# Side-chain substitutions in a nanobody against an Algiphilus VOC family protein

Target, a VOC family protein from Algiphilus (possibly one domain of it): MSGIGIDGVRQIAVTVSDLDRAVHFYADVLGMDLRFRNEKLAFFDCGTTRLLLALKGQDDADGIVLYFEVADIFTAVDTLRDSGIAIEKEPACLARMAGRAMWVSFFRDSEGALAALIAEHADDGGTDAPDAA

Starting nanobody, numbered sequentially rather than by an antibody scheme: QVQLQESGGGLVQAGGSLRLSCAASGRTFSIDSMGWFRQAPGKEREFVAAVDWSSGSTYNADSVKGRFTISRDNAKNTVSLQMNSLKPEDTAVYYCAAIVLLKGYFNYYYYWGQGTQVTVSS

Folding the sequences together gives this model.
């Protein structure tokens, strides 16, 4: 197996200490298109890559998390596992819209930094969020 | 799961007002925030407003700032959108969303309502 078939970086998550300040910088100073925000997260489009700003203290990671796009997250996770990589979070569906479903899984790289796989699959008809625990 | 029921859409003249409402049922204790999105024909669904369920903090898209007010009633698990000074460009299907924080995934899961049509005539 010559790899897991990474097609690009689909999302970049950046942990920030002050979300209002960060949203001002990316939206107003840099002129990026704010697609959604609430108190804890903000999303911006940057070409085909999504920039996510996450308020510190909401997740286990700090700094930057790269989400690598693959065609089939389940095959990719199996390949990583077969190579001895511990899967930190099993694939879970994070969004469903218009017959498509977005799946994400997390692993640790050689430096111990959190990294993710992301894939779009056909909607399986599910209606529930994954367990948050 | 969470189920959402919108109401309050309709036809209104430019400059007028409408109030949309959305009731949530099911596993509502997991809701982190609720909000409104809208989609005009041929366009992508766009963010309108959100309210944090615990703190009550609100956020509006620039296009509706000063004209739309989102509010919540936690006891009834409802969110409302007061839309004032309506313009023809506000014409769209408005969708209620219940937003669950996916801790550990840097993302939200969205539950969507069926949508309610708002038409603003000139």
């Amino acid at each position: 197996m010559s790899g897991i078939g990474i097609d690009g970086v689909r999302q970049i998550a950046v942990t920030v200490s002050d979300l209002d300040r960060a949203v001002h910088f990316y939206a107003d100073v840099l002129g990026m298109d704010l697609r959604f925000r609430n108190e804890k997260l903000a999303f911006f489009d940057c070409g085909t890559t999504r920039l996510l700003l996450a308020l510190k203290g909401q997740d286990d990671a700090d700094g930057i998390v790269l989400y690598f796009e693959v065609a089939d997250i389940f095959t990719a996770v199996d390949t990583l596992r077969d190579s001895g990589i511990a899967i930190e979070k099993e694939p879970a569906c994070l969004a469903r819209m218009a017959g498509r479903a977005m799946w994400v899984s997390f692993f640790r790289d050689s430096e111990g930094a959190l990294a993710a796989l992301i894939a779009e699959h056909a909607d399986d008809g599910g209606t529930d969020a994954p367990d948050a625990a | 799961q969470v189920q959402l029921q919108e109401s309050g859409g309709g036809l209104v003249q430019a400059g007028g007002s409408l109030r949309l409402s959305c009731a949530a049922s099911g596993r509502t204790f997991s809701i982190d925030s609720m909000g409104w999105f809208r989609q005009a024909p041929g366009k992508e669904r766009e963010f309108v407003a959100a309210v944090d369920w615990s703190s009550g903090s609100t956020y509006n898209a620039d296009s509706v700032k000063g004209r739309f007010t989102i509010s919540r009633d936690n006891a009834k698990n409802t969110v409302s959108l007061q839309m004032n000074s309506l313009k023809p460009e506000d014409t769209a299907v408005y969708y209620c969303a219940a937003i669950v924080l996916l801790k550990g995934y840097f993302n939200y899961y969205y539950y969507w309502g069926q949508g309610t049509q708002v038409t603003v005539s000139s």

All structures and outcomes described here were predicted by computation, not measured.

## Trial 1: Y110F

Binder Y110, in CDR3, only grazed F36 and F43, two aromatic residues on target strands. With Y110F, the design ranked far better and became the incumbent.

The new phenylalanine settled against both target rings, while binder F47 gained contact with target R35, and binder Y109 with target A95. Phenylalanine is tyrosine without the hydroxyl, so removing that polar group probably let the ring fit this hydrophobic patch.

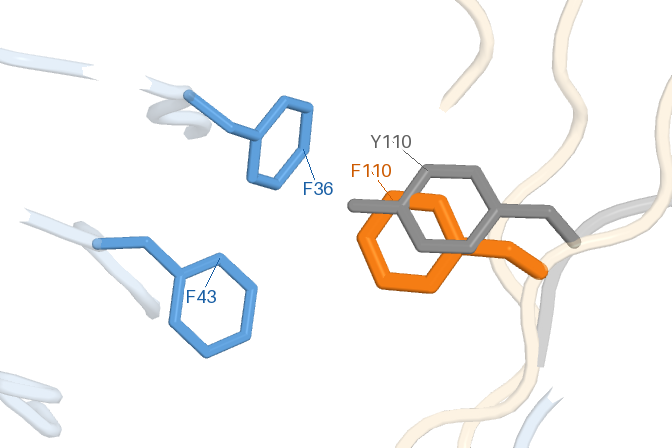
Y110F beside target F36 and F43, with the old side chain in gray, the new one in orange and target residues in blue. In every panel, a dashed line is a polar contact in that particular model; the text follows the consensus of the predictions, so the two can differ.

## Trial 2: S33D + L102Y

Binder S33 in CDR1 hydrogen-bonded to target N38, and L102 in CDR3 lay against target L94 and P130. S33D + L102Y ranked far worse than the incumbent.

The aspartate kept the bond to N38, while the tyrosine moved to target K89 and A132. Binder D32 lost its salt bridge to target K40. Either the added charge or the bulkier ring could have been responsible.

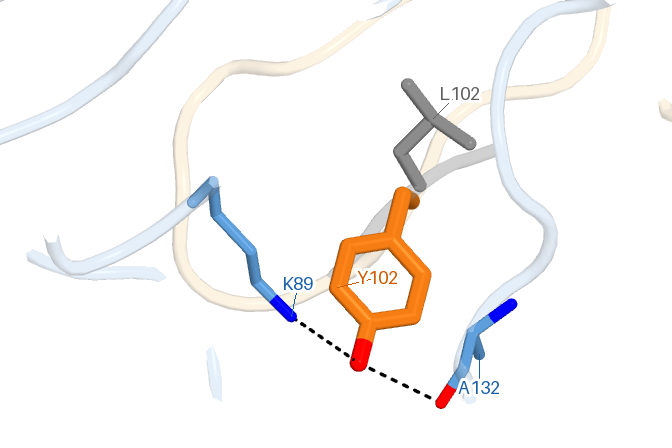
L102Y with target K89 and A132, the old binder overlaid on the new pose.

## Trial 3: S33G

S33G removed the binder side chain that hydrogen-bonded to target N38. The result ranked far worse.

Glycine made no lasting contact, and the salt bridge from binder D52 to target K40 also disappeared. This single substitution suggested that the small hydroxyl helped hold the binder against the target's N38–K40 loop, although glycine's flexibility may also have mattered.

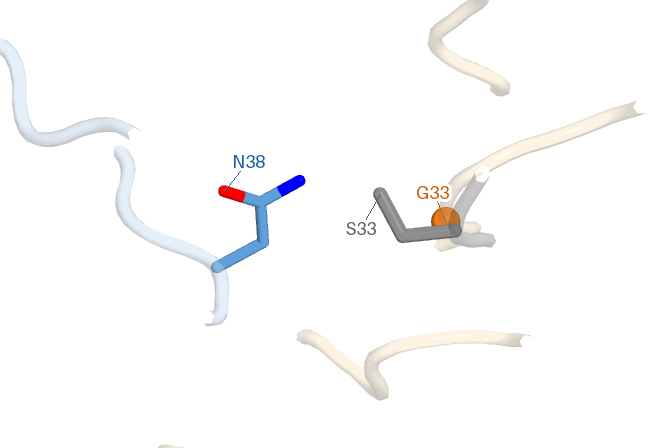
S33G next to target N38.

## Trial 4: Y59L + Y108A

Binder Y59 in CDR2 covered target R37, N38 and E39, and Y108 in CDR3 touched target K40 and L41. Replacing both rings through Y59L + Y108A gave a design that ranked far worse.

The leucine did not engage the target, the alanine's backbone hydrogen-bonded to target Q11, and the binder changed position. Losing two broad surfaces at once probably left it poorly supported.

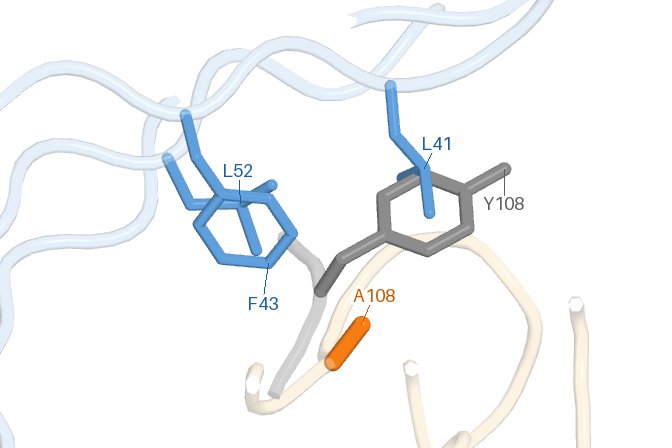
Y108A with target L41, F43 and L52, the old binder superimposed on the new pose.

## Trial 5: D32G + L101N + F106K + F110Y

Binder D32 formed a salt bridge with target K40, and binder L101 met target A133. Binder F106 lay among target A13, A54, A61 and V65, and binder F110 against target F36 and F43. D32G + L101N + F106K + F110Y ranked far worse.

The salt bridge vanished and the asparagine made only marginal contact. The lysine gave up the hydrophobic patch for a hydrogen bond to target T15, and the restored tyrosine merely brushed target F36. Reversing trial 1 probably hurt, but the other losses could have contributed too.

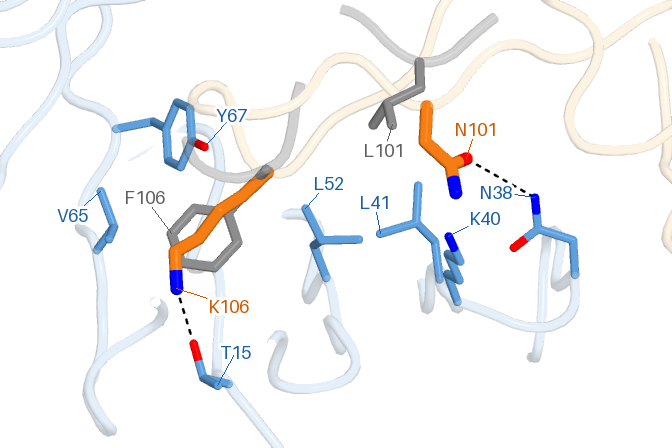
F106K and L101N with target T15, N38, K40, L41, L52, V65 and Y67.

## Trial 6: F110I

F110I put a branched aliphatic side chain where the binder's ring met target F36 and F43. Against the incumbent, it ranked far worse.

Isoleucine held on to neither residue. Hydrophobicity alone therefore seemed insufficient: taken with trial 1, this pointed to a need for the reach and flat face of an aromatic ring, without a hydroxyl.

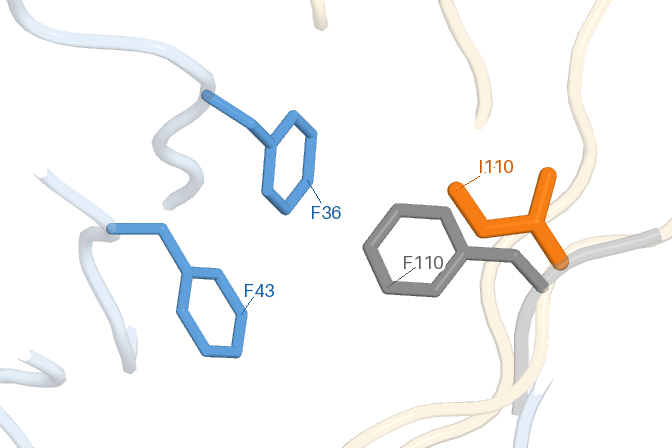
F110I beside target F36 and F43.

## Trial 7: F106L + Y108P

In CDR3, F106 occupied the patch formed by target A13, A54, A61 and V65, while Y108 leaned on target K40 and L41. F106L + Y108P ranked better, and both substitutions joined Y110F in the incumbent.

The leucine touched target V65, and the proline rested on target L41 and F43. Between them, binder N107 gained hydrogen bonds to target Q11 and Y67. Proline restricts the backbone and leucine keeps a nonpolar surface, so the pair may have reshaped the loop to present that asparagine. Neither was tested alone.

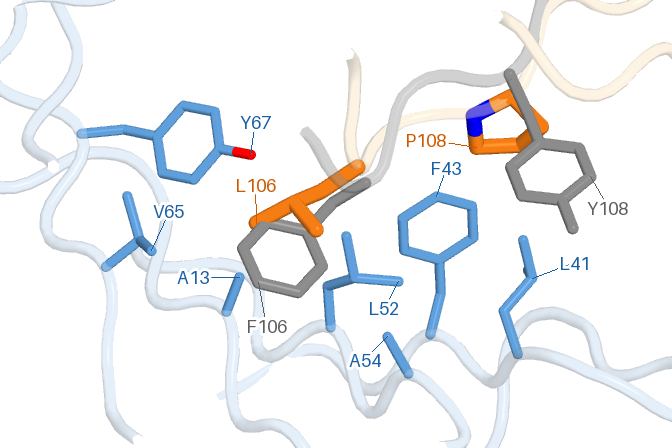
F106L + Y108P with target A13, L41, F43, L52, A54, V65 and Y67.

## Trial 8: S33N + Y111R

Binder S33 hydrogen-bonded to target N38, and Y111 in CDR3 to target D128 and the backbone of A129. The S33N + Y111R variant ranked far worse.

The binder could not be placed reliably on the target, so there were no trustworthy contacts to explain the result or to implicate either substitution.

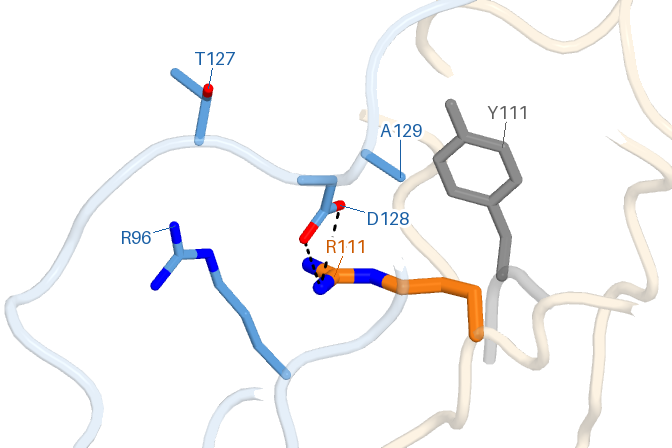
Y111R with target R96, T127, D128 and A129.

## Trial 9: S55N + S57L + Y105K + N107F

The CDR2 serines S55 and S57 both hydrogen-bonded to target E39. In CDR3, Y105 spanned target K89, A92, L94 and F106, and N107 bonded to target Q11 and Y67. Together, S55N + S57L + Y105K + N107F ranked far worse.

The new asparagine kept its bond to E39, whereas the leucine could only touch it. The lysine retained just target F106. The phenylalanine spread over target R10, Q11, Y67, L94 and I118, and the binder moved. The added surface apparently did not compensate for the lost hydrogen bonds and tyrosine contacts.

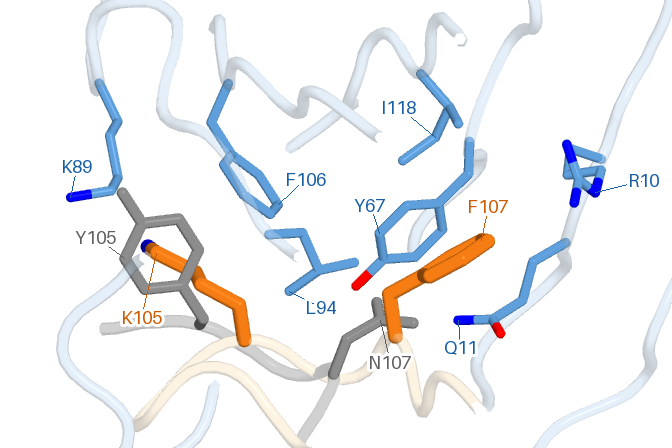
N107F and Y105K with target R10, Q11, Y67, K89, L94, F106 and I118.

## Trial 10: I99L + G104Y

In CDR3, I99 rested on target F36, and G104 lay at the edge of target K89 and F106. With I99L + G104Y, the design ranked far worse.

The leucine reached target F36 and L41, and the tyrosine met target K89. However, the binder sat differently, and its Y105 lost target A92. The loop may have needed glycine's small size or backbone freedom, though the leucine could not be excluded as a cause.

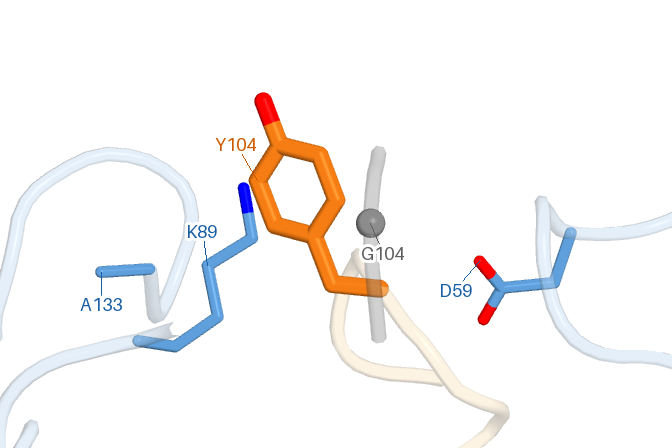
G104Y with target D59, K89 and A133.

## Trial 11: S33N + K103E + N107D + Y109T

Binder S33 bonded to target N38, binder K103 skimmed target K89, and binder N107 bonded to target Q11 and Y67. Y109 in CDR3 contacted target L94, R96 and D128–P130. The combination S33N + K103E + N107D + Y109T ranked far worse.

The first three positions kept their partners, but the threonine retained only L94, and both salt bridges to target K40 were lost. The missing ring and bridges offered plausible explanations, without singling out one substitution.

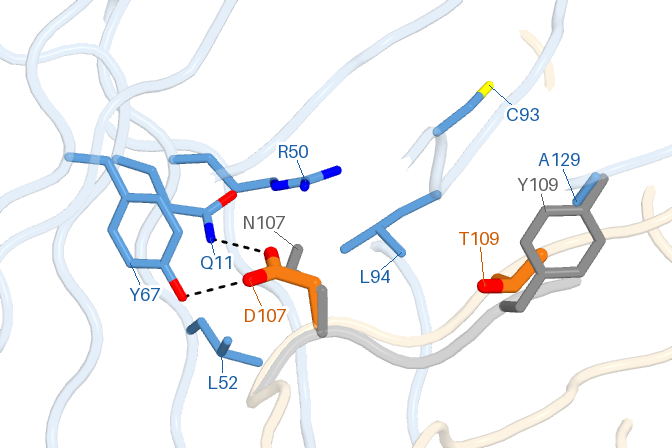
N107D and Y109T with target Q11, R50, L52, Y67, C93, L94 and A129.

## Trial 12: K103Y

K103Y replaced a CDR3 lysine that had only glancing contact with target K89. This design ranked worse than the incumbent.

The tyrosine was just as peripheral, so local contacts did not explain the outcome. Binder Q1 and Y109 both lost contact with target D128, suggesting an indirect effect.

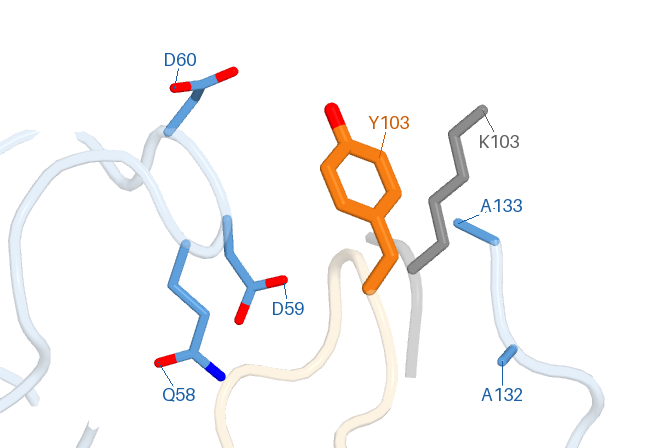
K103Y with target Q58, D59, D60, A132 and A133.

## Trial 13: L101Y + L102I + Y109F + Y111R

Within CDR3, L101 touched target K40, and L102 touched target P130. Binder Y109 contacted target L94, R96 and D128–P130, while binder Y111 bonded to target D128 and A129. L101Y + L102I + Y109F + Y111R ranked better, and all four were carried into the incumbent.

The new tyrosine hydrogen-bonded to target N38 and lay against K40, L41 and Q58, whereas the isoleucine made little contact. The phenylalanine ran along target A92–L94 and kept A129, and the arginine formed a salt bridge with target D128. Broader packing and charge pairing probably helped, but the credit belonged to the set. Y111R had also appeared in trial 8, so that result could not be taken as a general intolerance of arginine here.

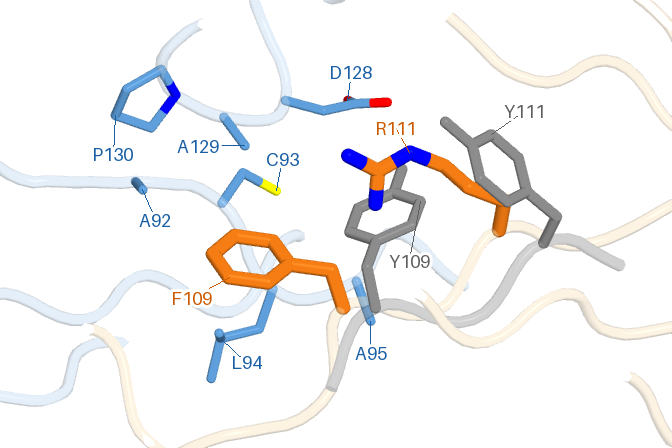
Y109F and Y111R with target A92, C93, L94, A95, D128, A129 and P130.

## Trial 14: R27K + S55D + L106M + F109K

R27 in CDR1 paired with target D131, and S55 in CDR2 bonded to target E39. Binder L106 sat among target A13, A61, V65 and F106, and binder F109 along target A92–L94 and A129. After R27K + S55D + L106M + F109K, the design ranked far worse.

Binder K27 disengaged, while K109 took up a salt bridge to target D131 but kept only L94 of its former partners. The methionine retained target A13 and V65, and the aspartate put a negative charge beside target E39. Repulsion and reduced packing probably both contributed.

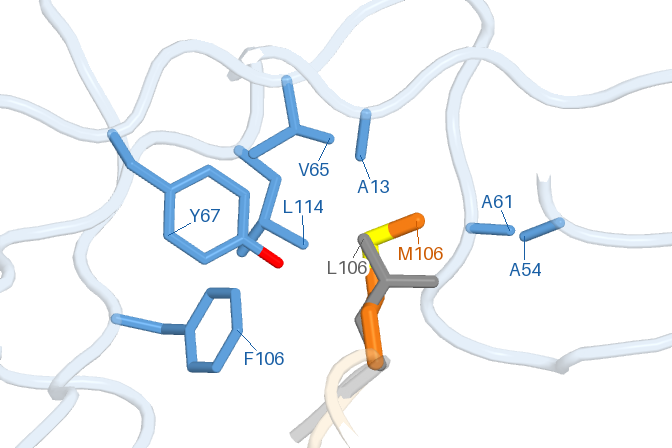
L106M with target A13, A54, A61, V65, Y67, F106 and L114.

## Trial 15: Y101S + Y105R

Binder Y101 engaged target N38, K40, L41 and Q58, and binder Y105 covered target K89, A92, V104, F106 and P130 while bonding to the E90 backbone. Y101S + Y105R ranked far worse.

The serine found no stable partner. The arginine kept K89 and the E90 bond but lost the nonpolar neighbors. Serine was probably too short, and arginine a poor replacement for a ring on a hydrophobic surface.

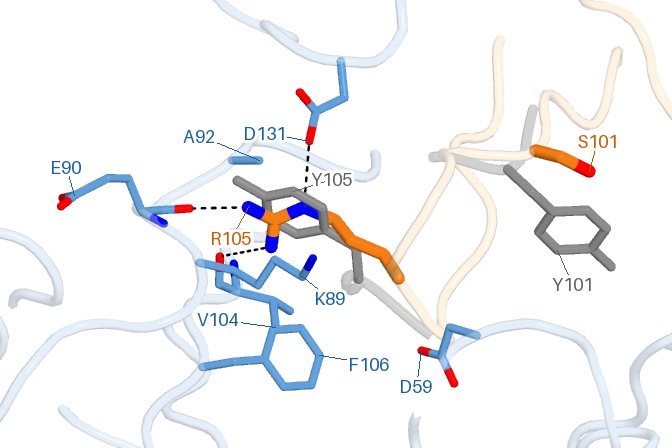
Y105R and Y101S with target D59, K89, E90, A92, V104, F106 and D131.

## Trial 16: D32E + A50I + L106V + N107I

Binder D32 paired with target K40, and A50 in CDR2 lightly brushed target F36–N38. Binder L106 occupied the patch around target V65, and binder N107 bonded to target Q11 and Y67. The design carrying D32E + A50I + L106V + N107I ranked far worse.

No dependable arrangement of the complex emerged, leaving the cause open. An isoleucine side chain cannot make asparagine's hydrogen bonds, but that was only one possibility.

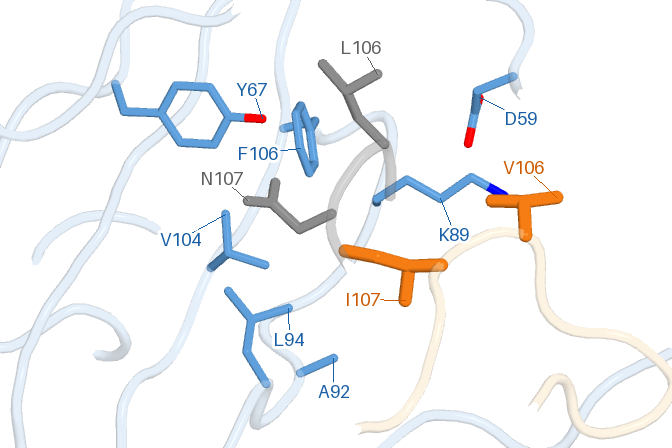
L106V and N107I with target D59, Y67, K89, A92, L94, V104 and F106, the variant overlaid on the earlier design's pose.

## The final design

The overall best was the incumbent from trial 13, which ranked far better than the start and had a confidently predicted interface. It carried L101Y + L102I + F106L + Y108P + Y109F + Y110F + Y111R, all in CDR3.

Final sequence: QVQLQESGGGLVQAGGSLRLSCAASGRTFSIDSMGWFRQAPGKEREFVAAVDWSSGSTYNADSVKGRFTISRDNAKNTVSLQMNSLKPEDTAVYYCAAIVYIKGYLNPFFRWGQGTQVTVSS

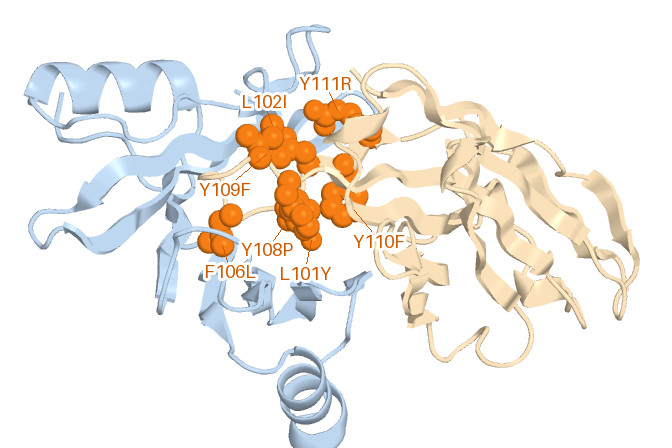
The final complex, with the target in pale blue, the binder in pale orange and side chains that differ from the start as orange spheres.

## What the predictions favored

The clearest preference was for phenylalanine at binder position 110, facing target F36 and F43. The rest of CDR3 was judged mostly from grouped substitutions. There the predictions favored tyrosine at 101 against the target's N38–L41 stretch, aromatic rings at 105 and 109 near target A92, and leucine at 106 by target V65. They also favored asparagine at 107 bonding to target Q11 and Y67, proline at 108, and arginine at 111 opposite target D128.

Outside CDR3, the favored designs met the target's N38–K40 loop with serines at binder positions 33 and 55, aspartates at 32 and 52, and tyrosine at 59. Framework F37 and F47 joined binder I99 around target F36.

Single substitutions argued against tyrosine or isoleucine at binder position 110, glycine at 33 and, less strongly, tyrosine at 103. Grouped ones suggested avoiding charged residues at 105, 106 and 109, bulk at 104, and an acid at 55 beside target E39.